# Replacing residues in a nanobody against a DUF7668 protein

The target was a DUF7668 domain-containing protein from Gammaproteobacteria: MKKPTIESSQEELIAFVRDWIDLCASGEAEYAFSFLDEPLDNSRSKWSLEDFEMVRFDHFGDNQLPVITSPLTVTGVLRNDIFEYDNGSGWGVEYDLPLNGVVSDFTLLFDFLKHGEDLRVILDDCHVM

The starting nanobody, numbered sequentially along its chain: QVQLQESGGGLVQAGGSLRLSCAASGTTDNINYMGWYRQAPGKERELVAGINIGGNKVYADSVKSRFTISRDNAKNTVYLQMNSLKPEDTAVYYCAALRRGDTITFYWGQGTQVTVSS

The predicted pose of the binder on its target:
């Protein structure tokens, strides 16, 4: 998996998020998180693996931590969308997070923010759509 | 801003018990998840137990049946009752909380040492 650049297509940005989730589902979450950059917002830090676990359990917990499922193996419609920010700073990708073998309504938001020829990759939010 | 204050750690013999407490102060509205994590020297930090605002609980397999998490939502306080302690339970225990304000924020305590002697 390669970190995207300003030359990446919108389809490549969506594919990056899909592949990022697949790494998490495949036991390579530490590697997946190595692609994330610090957010520019002074009130927030880059999410840790534990932070990501907390938010999943907080929303979906029923006496077990929900298990991330690869988008490549789940059946059904995984919603995803990409939008360009009006100020020209970059793109946002929303992507449904499969959990416990099924499509879920829990959606990741990734920001891809311009920085020279590179994009800063930020896990910005997890929320129910 | 939320501050988390752990208490109740210490030295105990194997087979003994300890009760950890963690109180949240500051901007404590919308604290949803609270949990306990631990880190032994040379190891990665791991989940011990967690509890969401609805009362659903999760435990690491290694502590099931021996540890019990509970919370007092009115006091924004989480507890960990640790029974039948083993030397492998020796670690720094951290309290963590998730707050759902306008954005999701995460808070971590400074940790409290638990040492279980054989």
């Amino acid at each position: 998996m390669k970190k995207p650049t300003i030359e990446s297509s919108q389809e490549e940005l969506i594919a990056f998020v899909r592949d990022w989730i697949d790494l998490c589902a495949s036991g390579e979450a530490e590697y997946a998180f190595s692609f994330l950059d610090e957010p520019l917002d002074n009130s927030r830090s880059k999410w840790s693996l534990e932070d990501f676990e907390m938010v999943r359990f907080d929303h979906f917990g029923d006496n077990q931590l929900p298990v991330i499922t690869s988008p490549l193996t789940v059946t059904g419609v995984l919603r995803n969308d990409i939008f360009e920010y009006d100020n020209g700073s970059g793109w946002g990708v929303e992507y449904d997070l499969p959990l416990n073998g099924v499509v879920s309504d829990f959606t990741l938001l990734f920001d891809f923010l311009k920085h020279g020829e590179d994009l800063r990759v930020i896990l910005d939010d997890c929320h129910v759509m | 801003q939320v501050q988390l204050q752990e208490s109740g750690g210490g030295l105990v013999q194997a087979g003994g018990s300890l009760r950890l407490s963690c109180a949240a102060s500051g901007t404590t509205d919308n604290i949803n998840y609270m949990g306990w994590y631990r880190q032994a020297p040379g190891k990665e930090r791991e989940l011990v137990a967690g509890i969401n605002i609805g009362g659903n609980k999760v435990y690491a397999d290694s502590v099931k049946s021996r540890f019990t998490i509970s919370r007092d939502n009115a006091k924004n306080t989480v507890y960990l009752q640790m029974n039948s302690l083993k030397p492998e339970d020796t670690a720094v225990y951290y309290c963590a909380a998730l707050r759902r304000g306008d954005t999701i924020t995460f808070y971590w305590g400074q940790g409290t040492q638990v040492t279980v002697s054989s």

All structures and binding effects here came from computer prediction, not from experiments.

## Step 1: Arg100Tyr and Ile104Leu

The predicted affinity conferred by Arg100Tyr and Ile104Leu, both in CDR3, trailed that of the incumbent, here the starting design. Arg100 had formed a salt bridge with target Asp58, whereas the tyrosine lay against target Asp58 and His59 and hydrogen-bonded to both. Leu104 kept the isoleucine's contact with target Val55 and added Trp47. Losing the charge pair may have outweighed the new contacts, and neither replacement was kept.

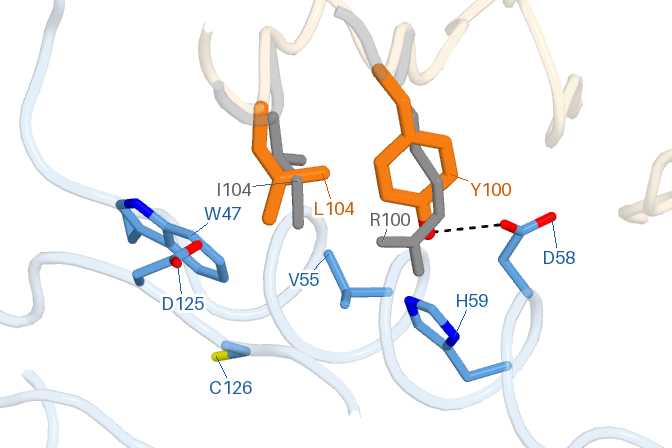
Arg100Tyr and Ile104Leu, old side chains in gray and new in orange, with target Trp47, Val55, Asp58 and His59 in blue. These views use one predicted model apiece and draw its polar contacts as dashes; the description keeps to bonds found in a majority of the models.

## Step 2: Tyr33His, Asn56Asp, Val58Thr and Ala96Ile

These replacements yielded a binder predicted to grip far less firmly than the incumbent. It could not be placed reliably, so only the old contacts offered clues. Tyr33 in CDR1 had covered target Met54, Phe57 and Asp58. In CDR2, Asn56 had hydrogen-bonded to the target's Gly61 backbone and Val58 had touched its Phe57, while Ala96 in CDR3 sat against its Met54. Smaller or more polar groups around Phe57, or crowding at Met54, could each have contributed.

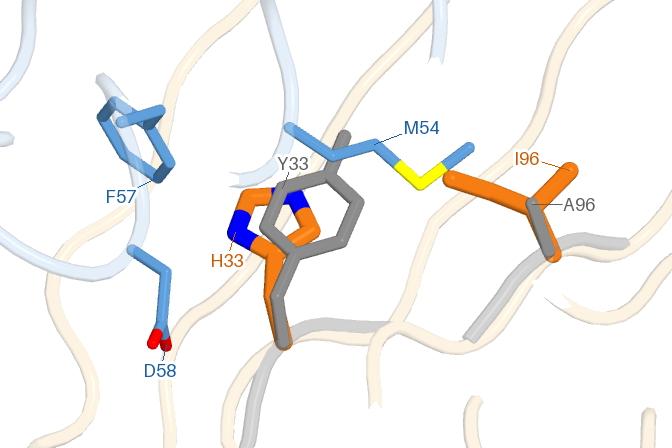
Tyr33His and Ala96Ile laid onto the earlier pose, with target Met54, Phe57 and Asp58.

## Step 3: Leu98Arg and Phe106Asn

What this CDR3 variant did to predicted binding was reduce it sharply, leaving no dependable pose. Leu98 had rested on target Met54, Val55 and Asp58, and Phe106 on target Trp47, Asp51 and Met54. Charged and polar side chains are costly to bury, which probably made them poor partners for this largely hydrophobic patch.

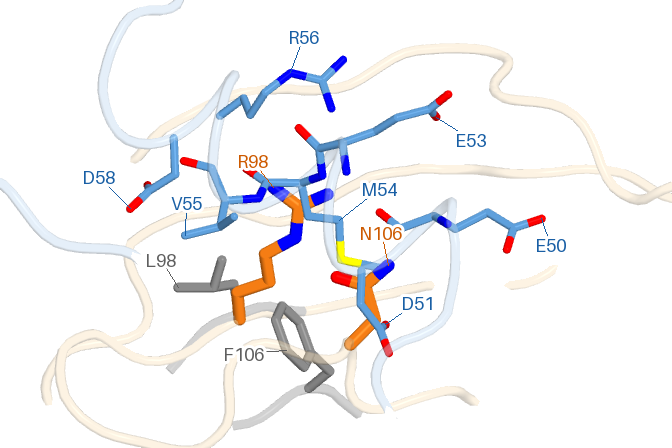
Leu98Arg and Phe106Asn laid onto the earlier pose, with target Asp51, Met54, Val55 and Asp58.

## Step 4: Gly50Leu and Asn52Leu

The modelled affinity with Gly50Leu and Asn52Leu in CDR2 fell short of the incumbent's. Gly50 had grazed target Phe57, and Asn52 had leaned on it. The variant docked differently, with Leu52 against target Trp47, Asp51 and Val55, and Leu50 just reaching Val55. The added bulk may not have fitted beside Phe57.

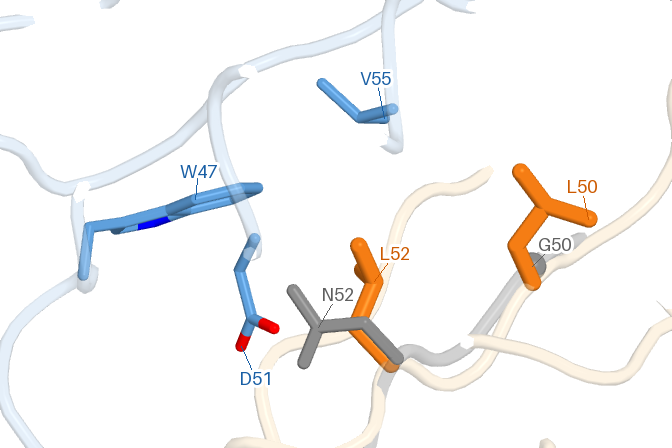
Asn52Leu and Gly50Leu, with the old binder laid onto the new pose, near target Trp47, Asp51 and Val55.

## Step 5: Lys57Ile and Ala97Ile

Lys57Ile in CDR2 and Ala97Ile in CDR3 yielded a binder expected to hold the target more firmly, and it became the incumbent. Binder residue 57 hydrogen-bonded to target Asn63 through its backbone both before and after, and residue 97 still only brushed target Met54. The contacts did not explain the gain.

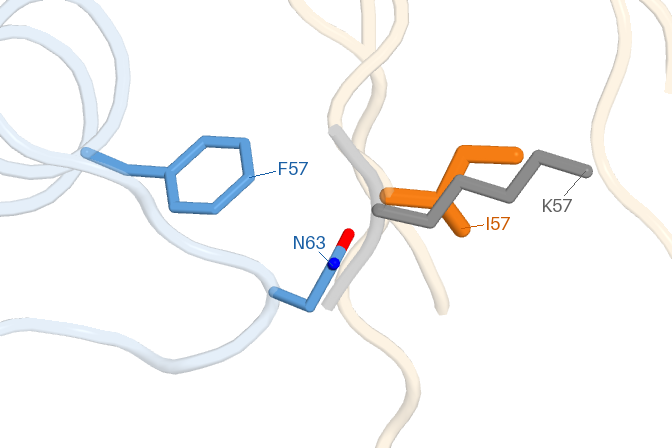
Lys57Ile with target Phe57 and Asn63.

## Step 6: Ile51Leu and Phe106Tyr

The effect of this pair on computed binding was a large reduction, with no trustworthy pose. Ile51 in CDR2 had made only glancing contact with target Phe57, whereas Phe106 was nestled among target Trp47, Asp51, Met54 and Val55. An added hydroxyl might have been hard to accommodate there, though Leu51 could also have disturbed the nanobody itself.

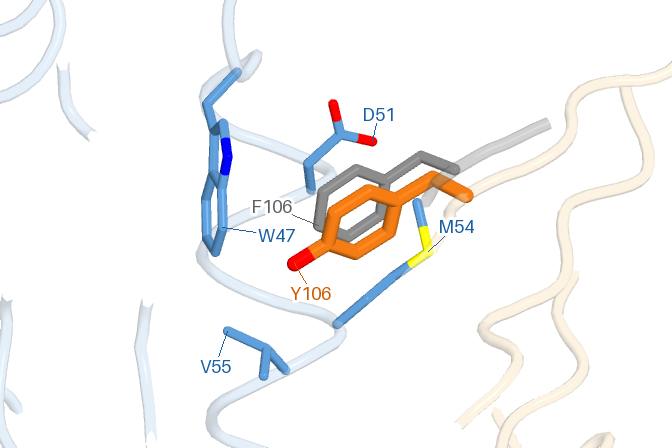
Phe106Tyr with target Trp47, Asp51, Met54 and Val55.

## Step 7: Asn56Asp and Ile57Val

The predicted affinity conferred by Asn56Asp and Ile57Val roughly equalled that of the incumbent, which stayed. Asp56 still touched target Gly61 but, lacking the amide donor, lost the hydrogen bond to its backbone. Val57 kept the main-chain bond to target Asn63. The Gly61 bond therefore looked dispensable, and Asp56 seemed an unlikely sole cause of the drop in step 2.

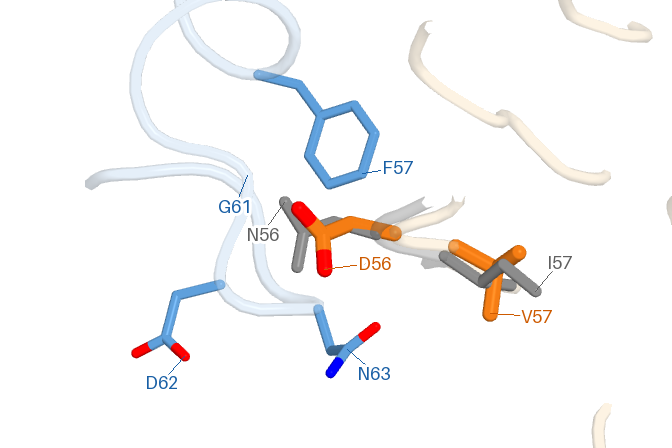
Asn56Asp and Ile57Val with target Phe57, Gly61, Asp62 and Asn63.

## Step 8: Asn56Ser, Leu98Ile, Thr105Val and Phe106Leu

This set yielded a binder modelled to grip much less firmly than the incumbent, in a shifted pose. Leu106 retained target Asp51 and Met54 but let go of Trp47 and Val55, and Ile98 traded target Val55 for Phe57. Ser56 touched target Phe60 and Gly61 without the old hydrogen bond, while CDR3 residue 105 had no lasting contact in either form.

Elsewhere, contacts were both made and broken: binder Asn32 gained a hydrogen bond to target Asp58, for instance, while framework Tyr37 left target Glu50. Poorer coverage of Trp47 and Val55 was a plausible cause of the loss.

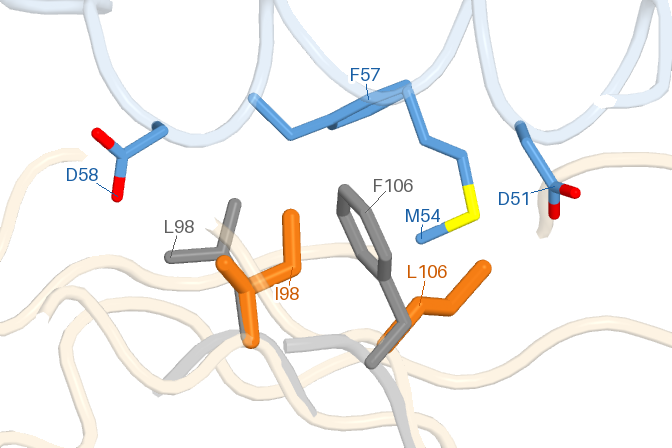
Phe106Leu and Leu98Ile, with the old binder laid onto the new pose, near target Asp51, Met54, Phe57 and Asp58.

## Step 9: Arg100Ser and Phe106Met

What Arg100Ser with Phe106Met did to expected binding was lower it greatly. Ser100 gave up the salt bridge to target Asp58 and found no regular partner. Met106 reached the same target residues as the phenylalanine, and additions elsewhere, including a hydrogen bond from binder Asn52 to the target's Phe57 backbone, did not compensate. As in step 1, the missing charge pair was a suspect, although a flexible methionine may also have filled the site less well than a flat ring.

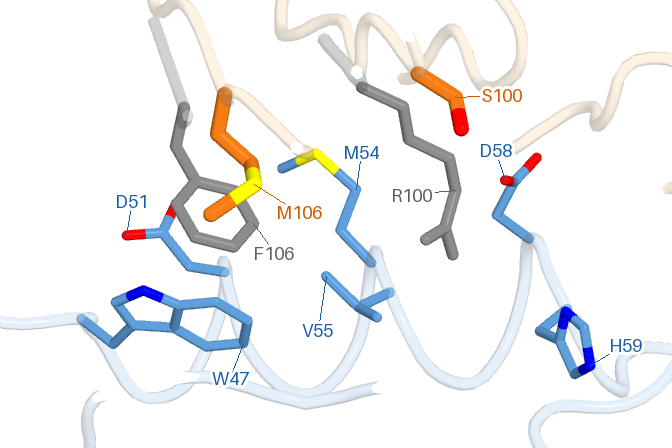
Phe106Met and Arg100Ser with target Trp47, Met54, Val55 and Asp58.

## Step 10: Ile104Pro and Phe106Leu

The computed affinity conferred by Ile104Pro and Phe106Leu lagged behind the incumbent's. Ile104 had only skimmed the target around Trp47 and Val55, where Phe106 sat closely. The variant moved to another surface, with Pro104 on target Leu72 and Leu106 on target Thr73. Losing the ring, or constraining CDR3 with proline, may have made the original site less favorable.

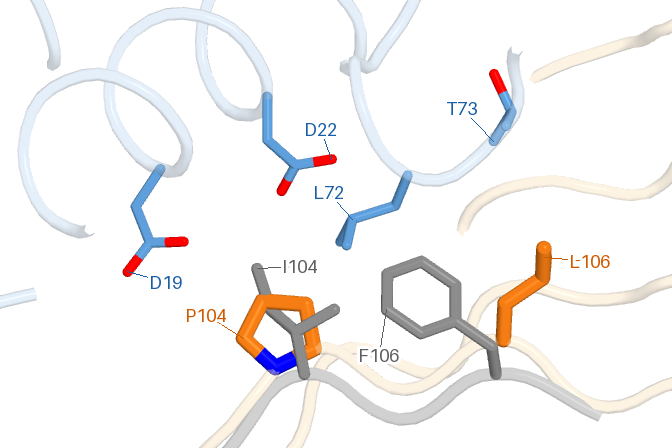
Phe106Leu and Ile104Pro, with the old binder laid onto the new pose, near target Leu72 and Thr73.

## Step 11: Ile104Leu and Phe106Leu

These two leucines yielded a binder predicted to hold far more weakly than the incumbent, with no convincing placement. The replacement at 104 merely rearranged a side chain that was making light contact, while that at 106 removed the ring from target Trp47, Met54 and Val55. Steps 8 and 10 had also lost with Leu106, making it the likelier culprit, though it was never tried alone.

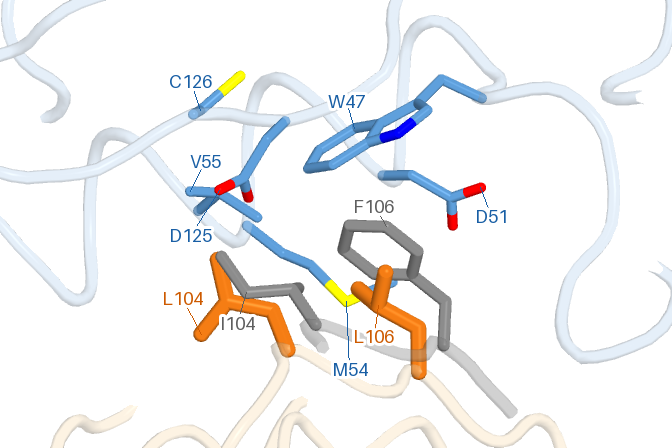
Phe106Leu and Ile104Leu with target Trp47, Asp51, Met54 and Val55.

## Step 12: Tyr33Ser and Leu98Arg

The effect of Tyr33Ser with Leu98Arg was to cut predicted binding severely, and the model settled on no reliable complex. Both original residues had touched target Met54 and Asp58, with Tyr33 also covering Phe57 and Leu98 covering Val55. Arginine might seem a natural partner for Asp58, but putting it here while removing the tyrosine ring probably stripped too much hydrophobic contact from the target helix.

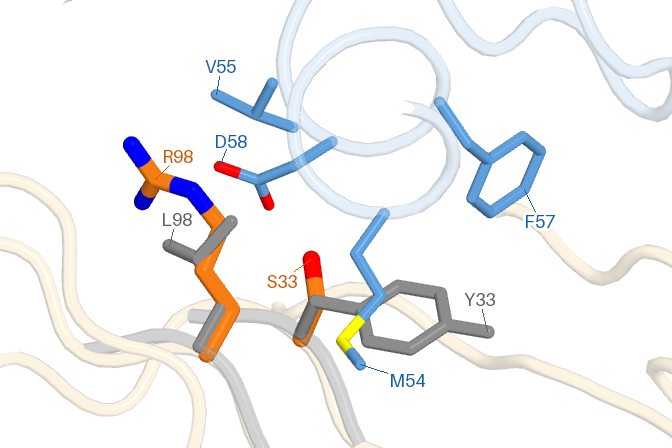
Leu98Arg and Tyr33Ser laid onto the earlier pose, with target Met54, Val55, Phe57 and Asp58.

## Step 13: Ile57Glu and Val58Ile

The expected affinity with Ile57Glu and Val58Ile was about level with that of the incumbent, which was retained. Glu57 preserved the backbone bond to target Asn63, an interaction that needs no particular side chain. The larger Ile58 reached beyond target Phe57 to Gln64 and Leu65, and binder Asn32 and Asn56 picked up target Asp58 and Asp62, respectively. The broader contact brought no net benefit.

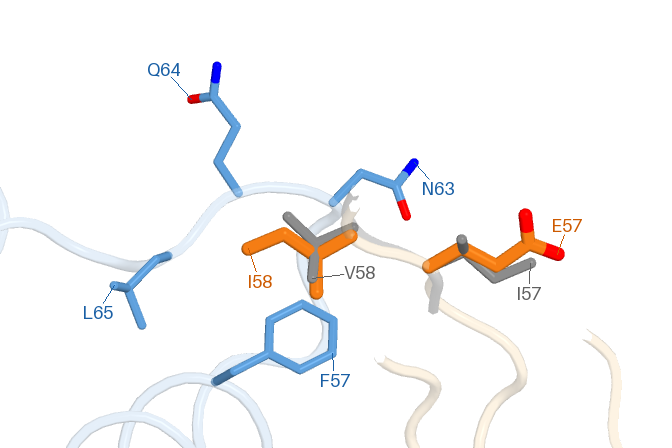
Val58Ile and Ile57Glu with target Phe57, Asn63, Gln64 and Leu65.

## Step 14: Val58Gln and Ile97Ala

Val58Gln and Ile97Ala yielded a binder computed to grip more firmly, and it took over as the incumbent. Gln58 lay against target Phe57 as the valine had. Restoring Ala97 removed a faint contact with target Met54, and binder Ile57 lost its backbone bond to target Asn63. These changes offered no clear reason for the gain, but they suggested that neither Ile97 nor that bond was essential.

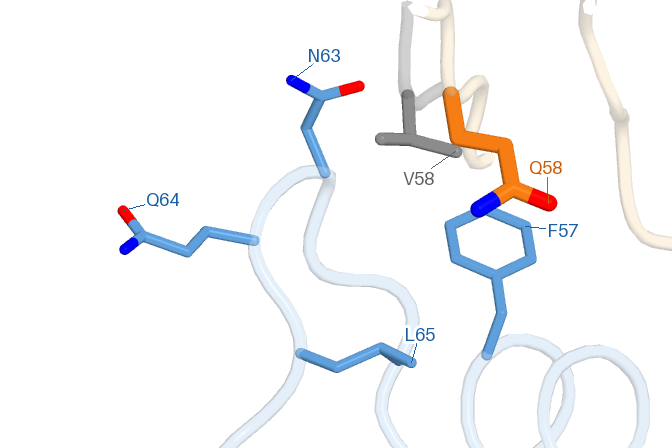
Val58Gln with target Phe57, Asn63, Gln64 and Leu65.

## Step 15: Tyr33His, Gly50Arg, Ile57Leu and Leu98Gly

What this variant did to modelled binding was weaken it drastically, and it docked elsewhere. His33 left target Met54, Phe57 and Asp58 for Leu109 and a hydrogen bond to Asp124. Arg50 and Leu57, whose predecessors had grazed target Phe57, ended up near target Phe83 and Asp86, respectively. Gly98 had no side chain to cover target Met54 and Val55. Losing Tyr33 and Leu98 together, as in step 12, probably undermined the original site, and the bulky Arg50 may have added to that.

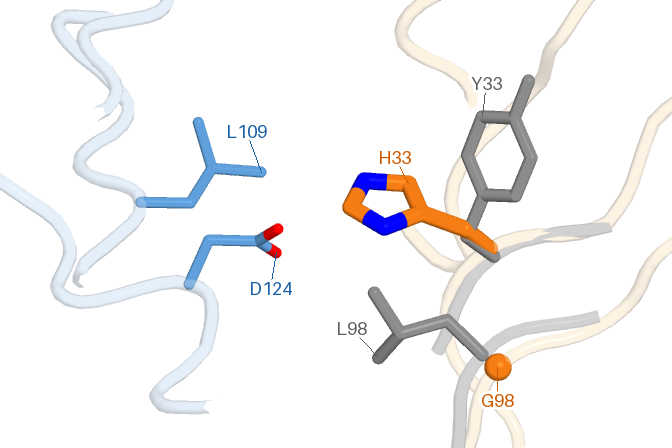
Tyr33His and Leu98Gly, with the old binder laid onto the new pose, near target Leu109 and Asp124.

## Step 16: Ile57Leu, Tyr59Ser, Ile104Leu and Thr105Glu

The predicted affinity conferred by these replacements exceeded the incumbent's, and all were kept. In CDR2, Leu57 stayed in light contact with target Phe57 and Asn63, while Ser59 made a backbone hydrogen bond to Asn63 where the tyrosine had had no consistent partner. Leu104 added target Trp47 to its Val55 contact. Thr105 had brushed target Arg44, but Glu105 formed no steady contact, so a salt bridge could not be credited. Binder Tyr37 and Leu98 both lost touch with target Met54.

The new backbone bond and fuller coverage of Trp47 may have helped. Leu104's presence here also suggested that its companions had caused the losses in steps 1 and 11.

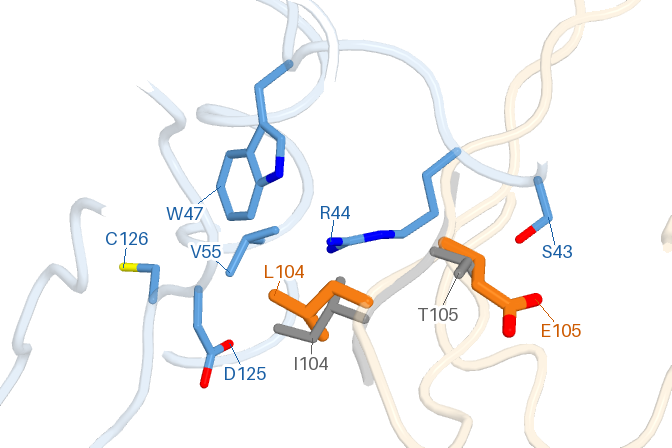
Ile104Leu and Thr105Glu with target Arg44, Trp47 and Val55.

## The final design and what the target wants

The step 16 design was the best overall, with a confidently modelled interface and far better predicted binding than the start. It carried Lys57Leu, Val58Gln, Tyr59Ser, Ile104Leu and Thr105Glu: QVQLQESGGGLVQAGGSLRLSCAASGTTDNINYMGWYRQAPGKERELVAGINIGGNLQSADSVKSRFTISRDNAKNTVYLQMNSLKPEDTAVYYCAALRRGDTLEFYWGQGTQVTVSS

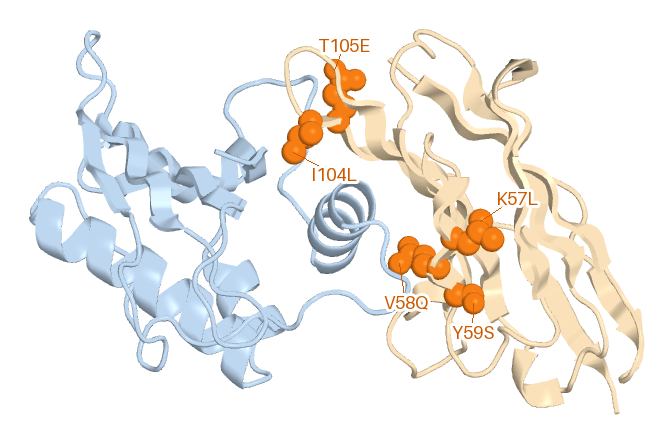
The final complex, target pale blue and binder pale orange, with side chains that differ from the start as orange spheres.

The predictions favored hydrophobic coverage of the target's helical Met54, Val55 and Phe57 and the nearby loop residue Trp47. On the binder, that meant aromatic rings at Tyr33 and Phe106, aliphatic side chains at Leu98 and Leu104, and the small Ala96 against Met54. They also favored positive partners for the helix's acids, with binder Arg100 on target Asp58 and framework Arg45 on target Glu50. The binder's Tyr37 touched Glu50 too, and its Trp108 hydrogen-bonded to target Asp51, although these framework residues were never varied.

The CDR2 edge was more forgiving. Binder position 57 accepted varied side chains, and the best design placed Gln58 against target Phe57 and the Ser59 backbone against target Asn63.

The predictions argued against replacing Tyr33, Leu98, Arg100 or Phe106, even conservatively, and against adding bulk at binder positions 50 and 52. Since replacements always came in groups, those warnings rested on the combinations tried and not on isolated effects.